A nanobody against an archaeal dinitrogenase iron-molybdenum cofactor biosynthesis domain

The starting design was a nanobody that lay against a helix and neighbouring loops of an archaeal dinitrogenase iron-molybdenum cofactor biosynthesis domain-containing protein. Nothing was measured, and all structures and effects described here came from structure prediction. Residues are numbered sequentially along each chain, without an antibody numbering scheme.

Target sequence: MTNKVGIPVNGSNVSGPGEGTEIHIFEVENTKYKLVESYENPAIKATSTRGIHMLKSVLSKNVNAIIVSEIGAPGVNFLKNKIKIYYANNMNENEAMEFYINSKLEEITVATHESPHHDGNTHKL

Starting nanobody: QVQLQESGGGLVQAGGSLRLSCAASGSTISTKNAGWYRQAPGKQREFVAISTVKATLSAGSVKGRFTISRDNAKNTVYLQMNSLEPEDTAVYYCNVRSGDQEYWGQGTQVTVSA

Predicted complex (target, then binder):
Amino acid sequence: MTNKVGIPVNGSNVSGPGEGTEIHIFEVENTKYKLVESYENPAIKATSTRGIHMLKSVLSKNVNAIIVSEIGAPGVNFLKNKIKIYYANNMNENEAMEFYINSKLEEITVATHESPHHDGNTHKL
Amino acid sequence: QVQLQESGGGLVQAGGSLRLSCAASGSTISTKNAGWYRQAPGKQREFVAISTVKATLSAGSVKGRFTISRDNAKNTVYLQMNSLEPEDTAVYYCNVRSGDQEYWGQGTQVTVSA
Repeated sequence: MTNKVGIPVNGSNVSGPGEGTEIHIFEVENTKYKLVESYENPAIKATSTRGIHMLKSVLSKNVNAIIVSEIGAPGVNFLKNKIKIYYANNMNENEAMEFYINSKLEEITVATHESPHHDGNTHKL
Repeated sequence: QVQLQESGGGLVQAGGSLRLSCAASGSTISTKNAGWYRQAPGKQREFVAISTVKATLSAGSVKGRFTISRDNAKNTVYLQMNSLEPEDTAVYYCNVRSGDQEYWGQGTQVTVSA
């Protein structure tokens, strides 16, 4: 049984839905994956709700999941009960797909940006 | 700027073992993803193993034989390769990713004779 996964990317780097320049669609078959479609992320032409434009486009490709490096509450709510959302930090798309086919990616059920960030950004000089 | 220096490659007979090392300088790797890729002549570069801050993963073709590990105190990533087969012959590359930045070593040759 095959399934499809959507990934917003900058070059090969996994990004958030509104941040990627392209969207890459992978087809998964057992323990193998292949890129089957690459297209311009409609978010780059949007003036507002950029991430939602990306999410609408990827749903039209009949994917079963997306992999993102971040996603806000509007995106999580938009995808609720539609497709699964997986988190890939500091990965290129091939690394993310390897983790995906091995069921090692964390599933997102709450926004990655919902709370204030407590890490190094507040300490920048 | 991260710089990566691989070592430990060489010629080994089938069934043998090698340990590759990748020493990083210019930044710590403790908060970064680090991994190994390989490229055989005439083939595309392929994933071998990766260590994130939370987990490790080895490719299916080397699962059970190759193990990635890291020593954050030495800022070094290792690849333990056991039960080597001629099909493992390739140039092995160390890789570190931090945000949008991706760093590669120059590669080390591993040759497995029958």

The target's helix presented E95, E98, F99 and N102. Against it lay the binder's framework residues Y37 and F47 and its CDR2 residues I50, T52 and L57. The binder's N33 in CDR1 and G99 in CDR3 hydrogen-bonded to the target loop around N90, while its K54 and R97 formed salt bridges with the target's E106 and E95, respectively. Every replacement below was made in the binder.

The first candidate combined T56V and N95P. The backbone of T56 had hydrogen-bonded to the target's K104, and N95 had only grazed the target's E95. With these swapped in, the nanobody ended up a weaker binder in the prediction, and the starting design remained the current lead. No reliable pose emerged. Proline may have disturbed the strand entering CDR3, but the replacements were not tested separately.

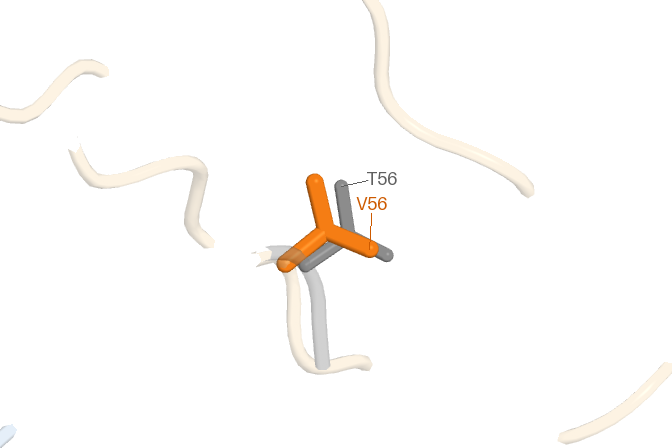
T56V, with no target residue near enough to draw; close-ups show old side chains in gray, new ones in orange and target residues in blue. Only one of the repeated predictions is pictured each time, with dashes for its possible hydrogen bonds; the description keeps to bonds found in a majority of the models.

Next came N33S, I50F and R97K. On the target, N33 had hydrogen-bonded to the backbone of N89 and N90, I50 had rested on E95 and F99, and R97 had touched N13 and N90 through N92 while pairing with E95. The set seemed to enhance predicted affinity and became the current lead. S33 kept the bond to N90, K97 kept the salt bridge, and F50 additionally reached the target's M91. The larger ring plausibly covered more nonpolar surface, though no single replacement could be credited.

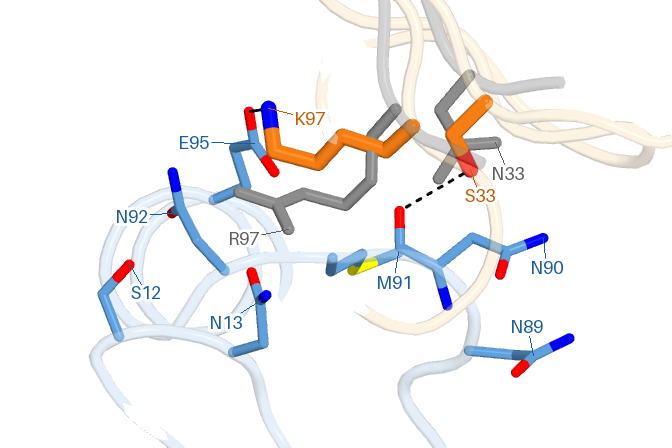
R97K and N33S beside target residues N13, N89 to N92 and E95.

T52L altered a threonine nestled against the target's M91 and F99. It was expected to weaken binding greatly and was dropped. The model found no dependable placement, suggesting that the site lacked room for leucine or relied on threonine's particular shape and hydroxyl.

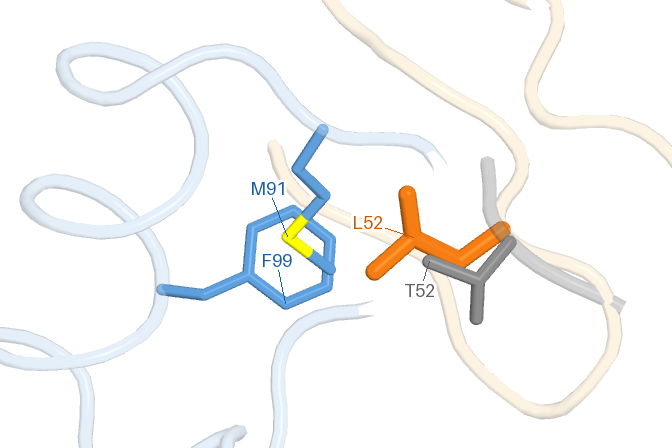
T52L laid onto the earlier design's pose, with target residues M91 and F99.

L57V was paired with N95L. L57 had lain across the target's E98, F99 and N102, while N95 had scarcely met its E95. Swapping in both gave a stronger predicted binder, which took over as the current lead. V57 retained leucine's partners and added the target's K104. Elsewhere, the binder's Y37 and K63 gained hydrogen bonds to the target's N92 and N102, although S33 lost its hold on N90. L95 still made little contact, so any contribution from it was probably indirect.

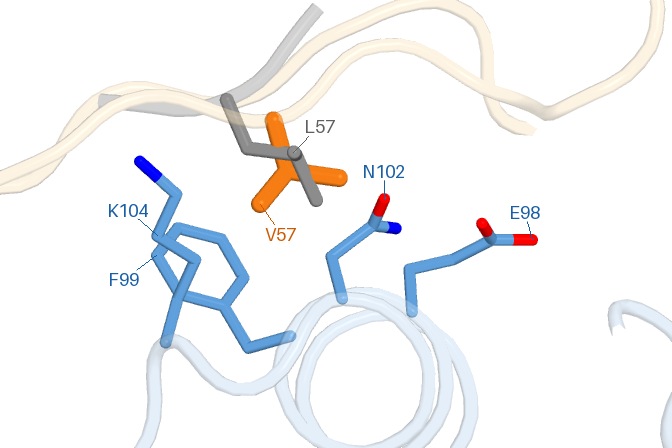
L57V among target residues E98, F99, N102 and K104.

K97L replaced a lysine that had hydrogen-bonded to the backbone of the target's N90 and paired with its E95. It seemed to diminish modelled affinity and was not kept. Leucine touched the target's M91 and N92, but the salt bridge disappeared, as did the bond from the binder's G99 to N90. Nonpolar contact apparently could not substitute for a positive charge beside the glutamate.

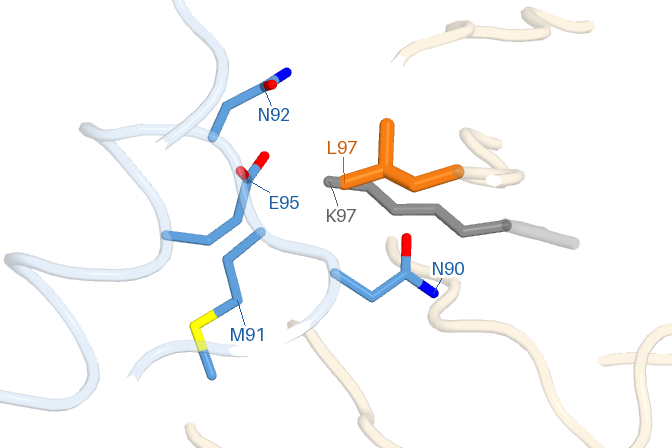
K97L with target residues N90, M91, N92 and E95.

Another candidate carried T52E and L95N. In the current lead, T52 leaned on the target's F99 and L95 brushed its E95. The pair was expected to weaken binding sharply and was discarded. No convincing complex formed. Since asparagine had allowed a pose in earlier designs, suspicion fell more on the glutamate, a longer, charged side chain facing a nonpolar patch.

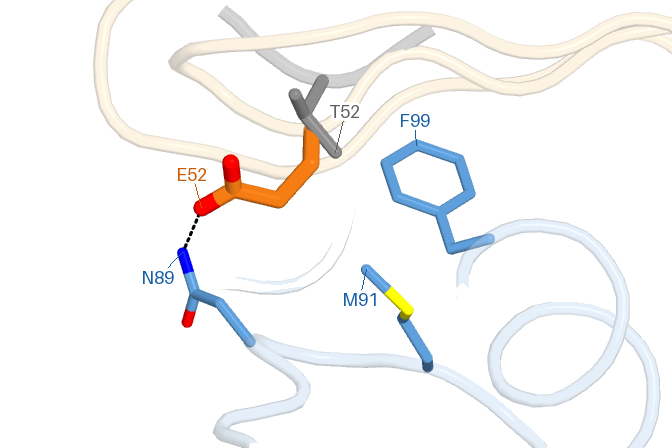
T52E near target residues N89, M91 and F99.

K97R restored the original residue in place of the lysine that had engaged the target's N90 and E95. With arginine swapped in, the design ended up a stronger binder by prediction and became the current lead, now carrying N33S, I50F, L57V and N95L. R97 kept the salt bridge and spread across the target's N90, M91, N92 and E95, while the binder's S33 regained its bond to N90. The broad guanidinium group probably fitted this surface better, which suggested that lysine had not driven the earlier gain.

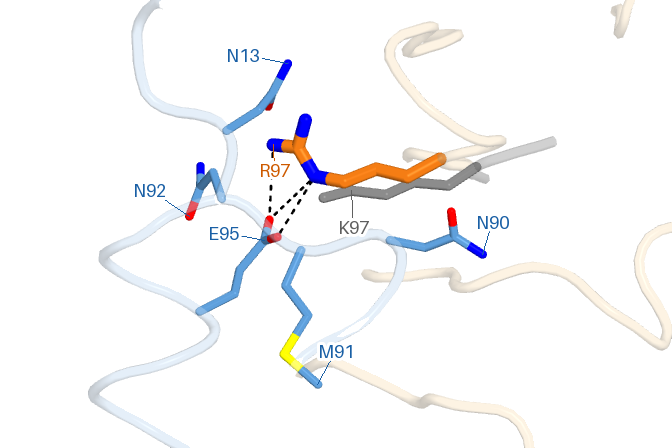
K97R with target residues N13, N90 to N92 and E95.

V57M, A59F and G99H were introduced together. V57 had contacted the target's E98, F99, N102 and K104, A59 had skimmed E98, and the backbone of G99 had bonded to N90. The trio seemed to diminish predicted affinity severely and was set aside. M57 lost the target's E98, F59 settled on E98 and F99, and H99 preserved the backbone bond. These contacts did not explain so large a decline.

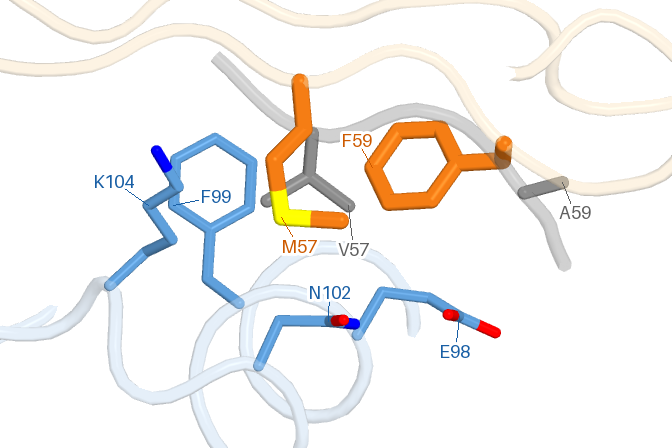
V57M and A59F against target residues E98, F99, N102 and K104.

The next candidate combined T31I, R97L and S98G. T31 and S98 had lightly touched the target's N90, while R97 had spanned N90 through N92 and paired with E95. These replacements were expected to weaken binding greatly and were not retained. I31 and G98 made no lasting contact, and L97 touched only the target's M91. The missing salt bridge was a likely contributor, as with K97L, and glycine may also have loosened CDR3.

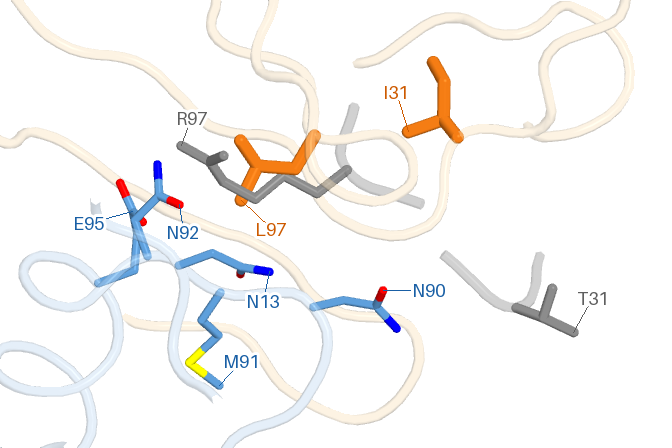
R97L and T31I with target residues N13, N90 to N92 and E95.

L95S changed a leucine that lay just within reach of the target's E95. Swapping in serine left a much weaker predicted binder, so leucine stayed. S95 had no persistent target contact, and the binder's S33, A55 and R97 lost packing against the target's N90, K104 and E95, respectively. Direct contact at position 95 hardly accounted for this; leucine may instead have supported the binder's own contact surface.

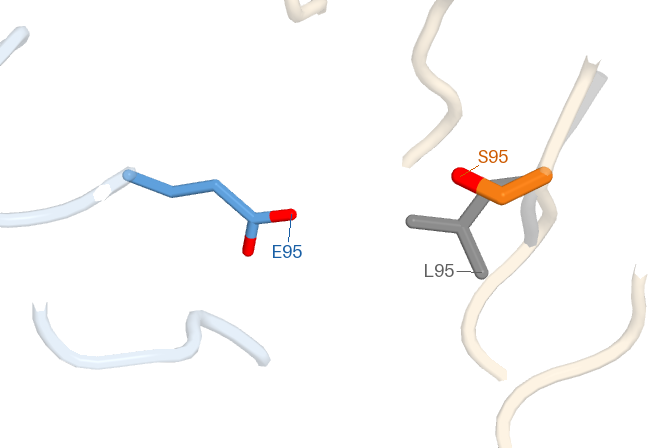
L95S beside the target's E95.

S33M, F50Y and L95Q followed. S33 had bonded to the backbone of the target's N90, F50 had covered M91, E95 and F99, and L95 had grazed E95. Together they seemed to diminish computed affinity greatly and were dropped. M33 moved onto the target's M91 and E95, while Y50 exchanged M91 for E98. Q95 gained a hydrogen bond to the target's E95, but the binder's Y37 lost its own. The new bond evidently did not offset the wider rearrangement.

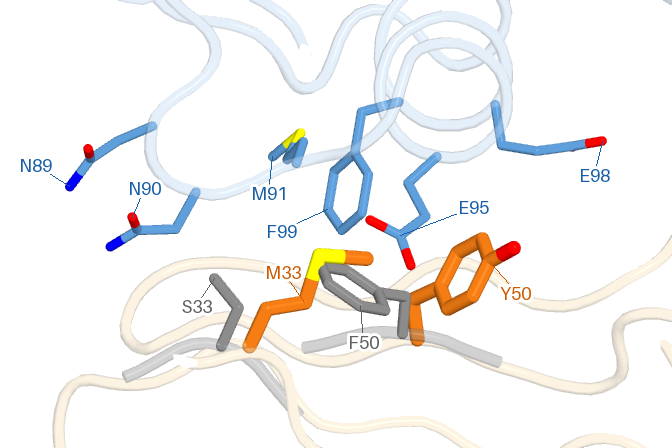
F50Y and S33M with target residues N89 to M91, E95, E98 and F99.

F50H alone changed the ring lying over the target's M91, E95 and F99. It was expected to weaken binding and was not adopted. Histidine kept the target's E95 and F99 but lost M91, suggesting that a smaller, more polar ring covered the patch less well.

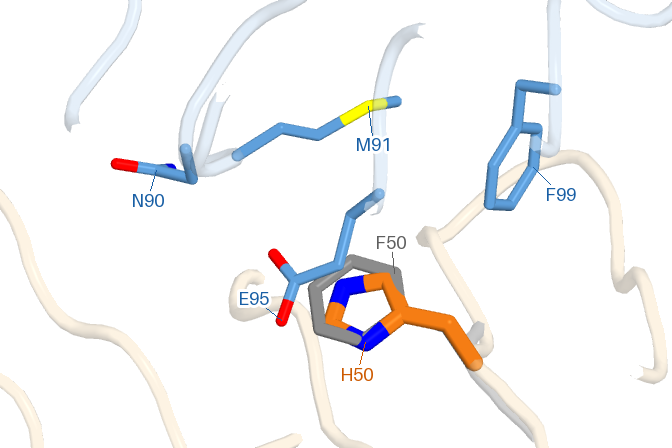
F50H with target residues N90, M91, E95 and F99.

F50Y added a hydroxyl to that same phenylalanine on the target's M91, E95 and F99. With tyrosine swapped in, the nanobody ended up a weaker binder in the model, and the current lead stood. Y50 hydrogen-bonded to the backbone of the target's N90, but the binder's S33 lost its bond there, and both Y50 and R97 lost the target's M91. The hydroxyl appeared to displace an existing partner at the cost of packing.

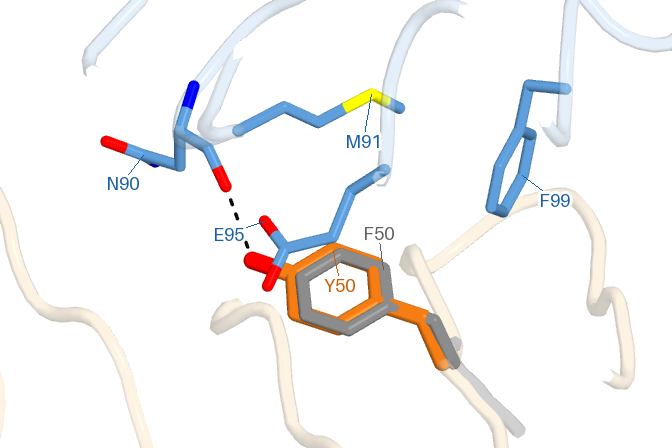
F50Y with target residues N90, M91, E95 and F99.

S33D, V57T and R97W came next. S33 had held the target's N90, V57 had rested on the helix and K104, and R97 had paired with E95. The combination seemed to diminish predicted affinity drastically and was discarded. No trustworthy pose remained. Removing a positive charge and adding a negative one near an acidic helix offered a plausible, though unisolated, cause.

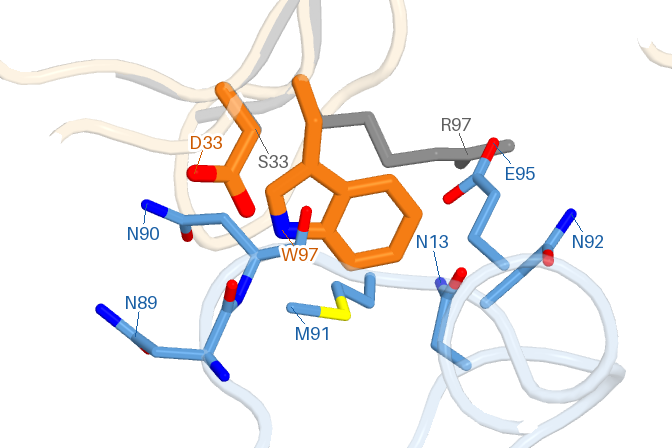
R97W and S33D laid onto the earlier design's pose, with target residues N13, N89 to N92 and E95.

F50I, V57F and G99R formed another candidate. F50 and V57 had both contacted the target's F99, and the backbone of G99 had bonded to its N90. The set was expected to weaken binding greatly and was not kept. The binder could not be placed with assurance. Shrinking one side chain on the helix while enlarging another may have spoiled the fit, though arginine could also have contributed.

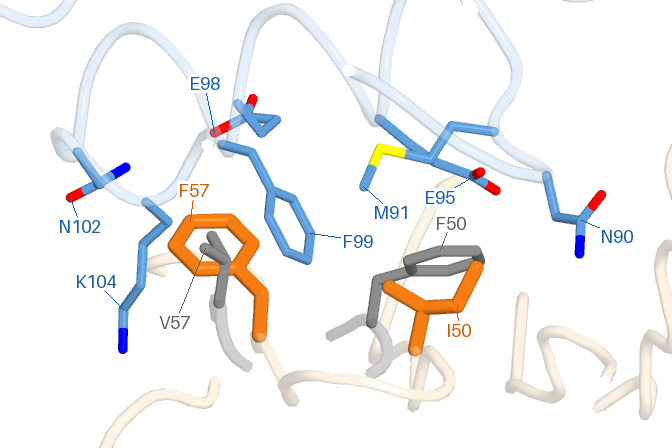
V57F and F50I with target residues M91, E95, E98, F99, N102 and K104.

F50I was also combined with V57L and R97K, at positions that had covered the target's M91, its helix and the E95 charge. Swapping in all three gave a far weaker predicted binder, which was set aside. The pose was again uncertain, although each residue had appeared in an earlier lead. Their acceptability apparently depended on the surrounding sequence.

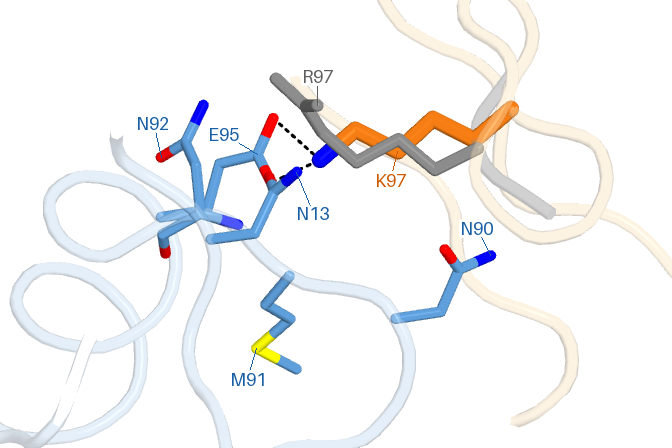
R97K beside target residues N13, N90 to N92 and E95.

F50R put a charged side chain where phenylalanine had met the target's M91, E95 and F99. It seemed to diminish modelled affinity severely and was dropped. No credible pose resulted. Despite the nearby glutamate, this position probably needed nonpolar coverage more than another positive charge.

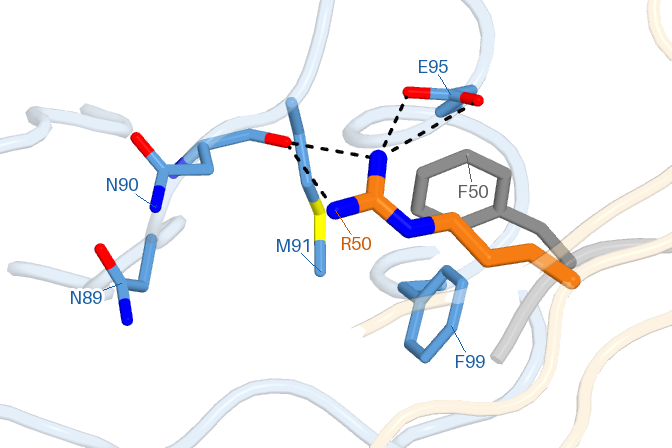
F50R with target residues N89 to M91, E95 and F99.

S33K, R97K and G99D altered three residues that had contacted the target's N90, with R97 also reaching M91, N92 and E95. They were expected to weaken binding greatly and were not carried forward. K33 bonded to the backbone of the target's N89 instead. K97 kept the salt bridge but lost M91 and N92, and D99 lost the backbone bond to N90. A poorer fit along this loop was the likely cause.

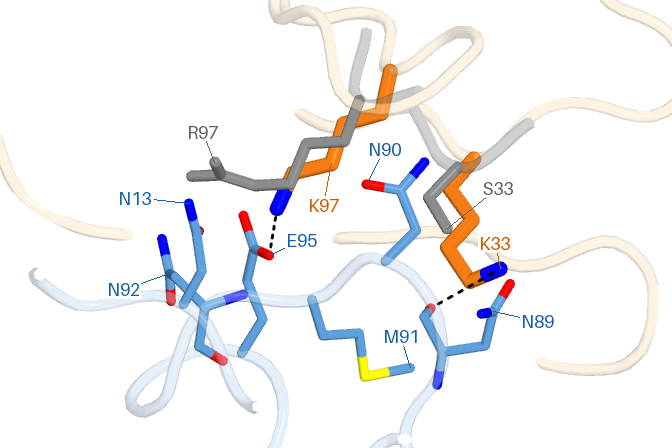
R97K and S33K with target residues N13, N89 to N92 and E95.

The best design overall was the lead obtained with K97R, which differed from the start by N33S, I50F, L57V and N95L. Its interface was modelled with confidence, and it was predicted to bind far better than the starting design.

Final nanobody: QVQLQESGGGLVQAGGSLRLSCAASGSTISTKSAGWYRQAPGKQREFVAFSTVKATVSAGSVKGRFTISRDNAKNTVYLQMNSLEPEDTAVYYCLVRSGDQEYWGQGTQVTVSA

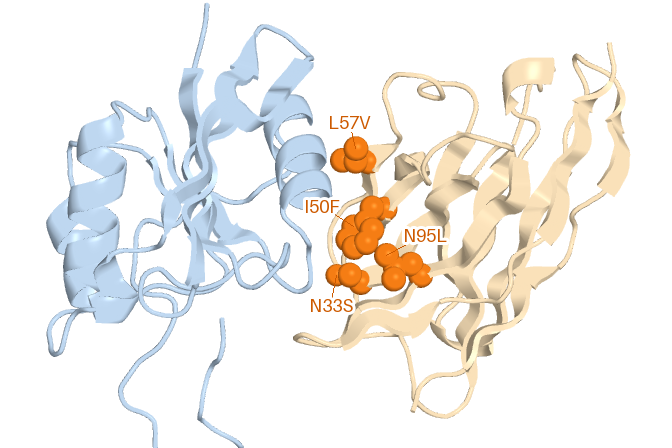
The whole final complex, with the target in pale blue, the binder in pale orange and side chains that differ from the start as orange spheres.

The predictions favored close, largely nonpolar coverage of the target's M91 and F99, bordered by polar contacts. In the binder, this meant phenylalanine at 50, compact threonine at 52, and arginine at 97 to pair with the target's E95 and lie along its adjacent loop. Leucine was favored at 95 despite its minimal direct contact. Serine at 33 and glycine at 99 bonded to the target's N90, and valine at 57 fitted the helix, although none of these three was tested alone. The binder's Y37, F47 and K54 held the target's E95, E98 and E106, respectively, but were never varied.

The predictions disfavored more polar or charged side chains at binder position 50, larger ones at 52, serine at 95 and loss of the positive charge at 97. They also gave no advantage to new hydrogen bonds that came at the expense of established contacts.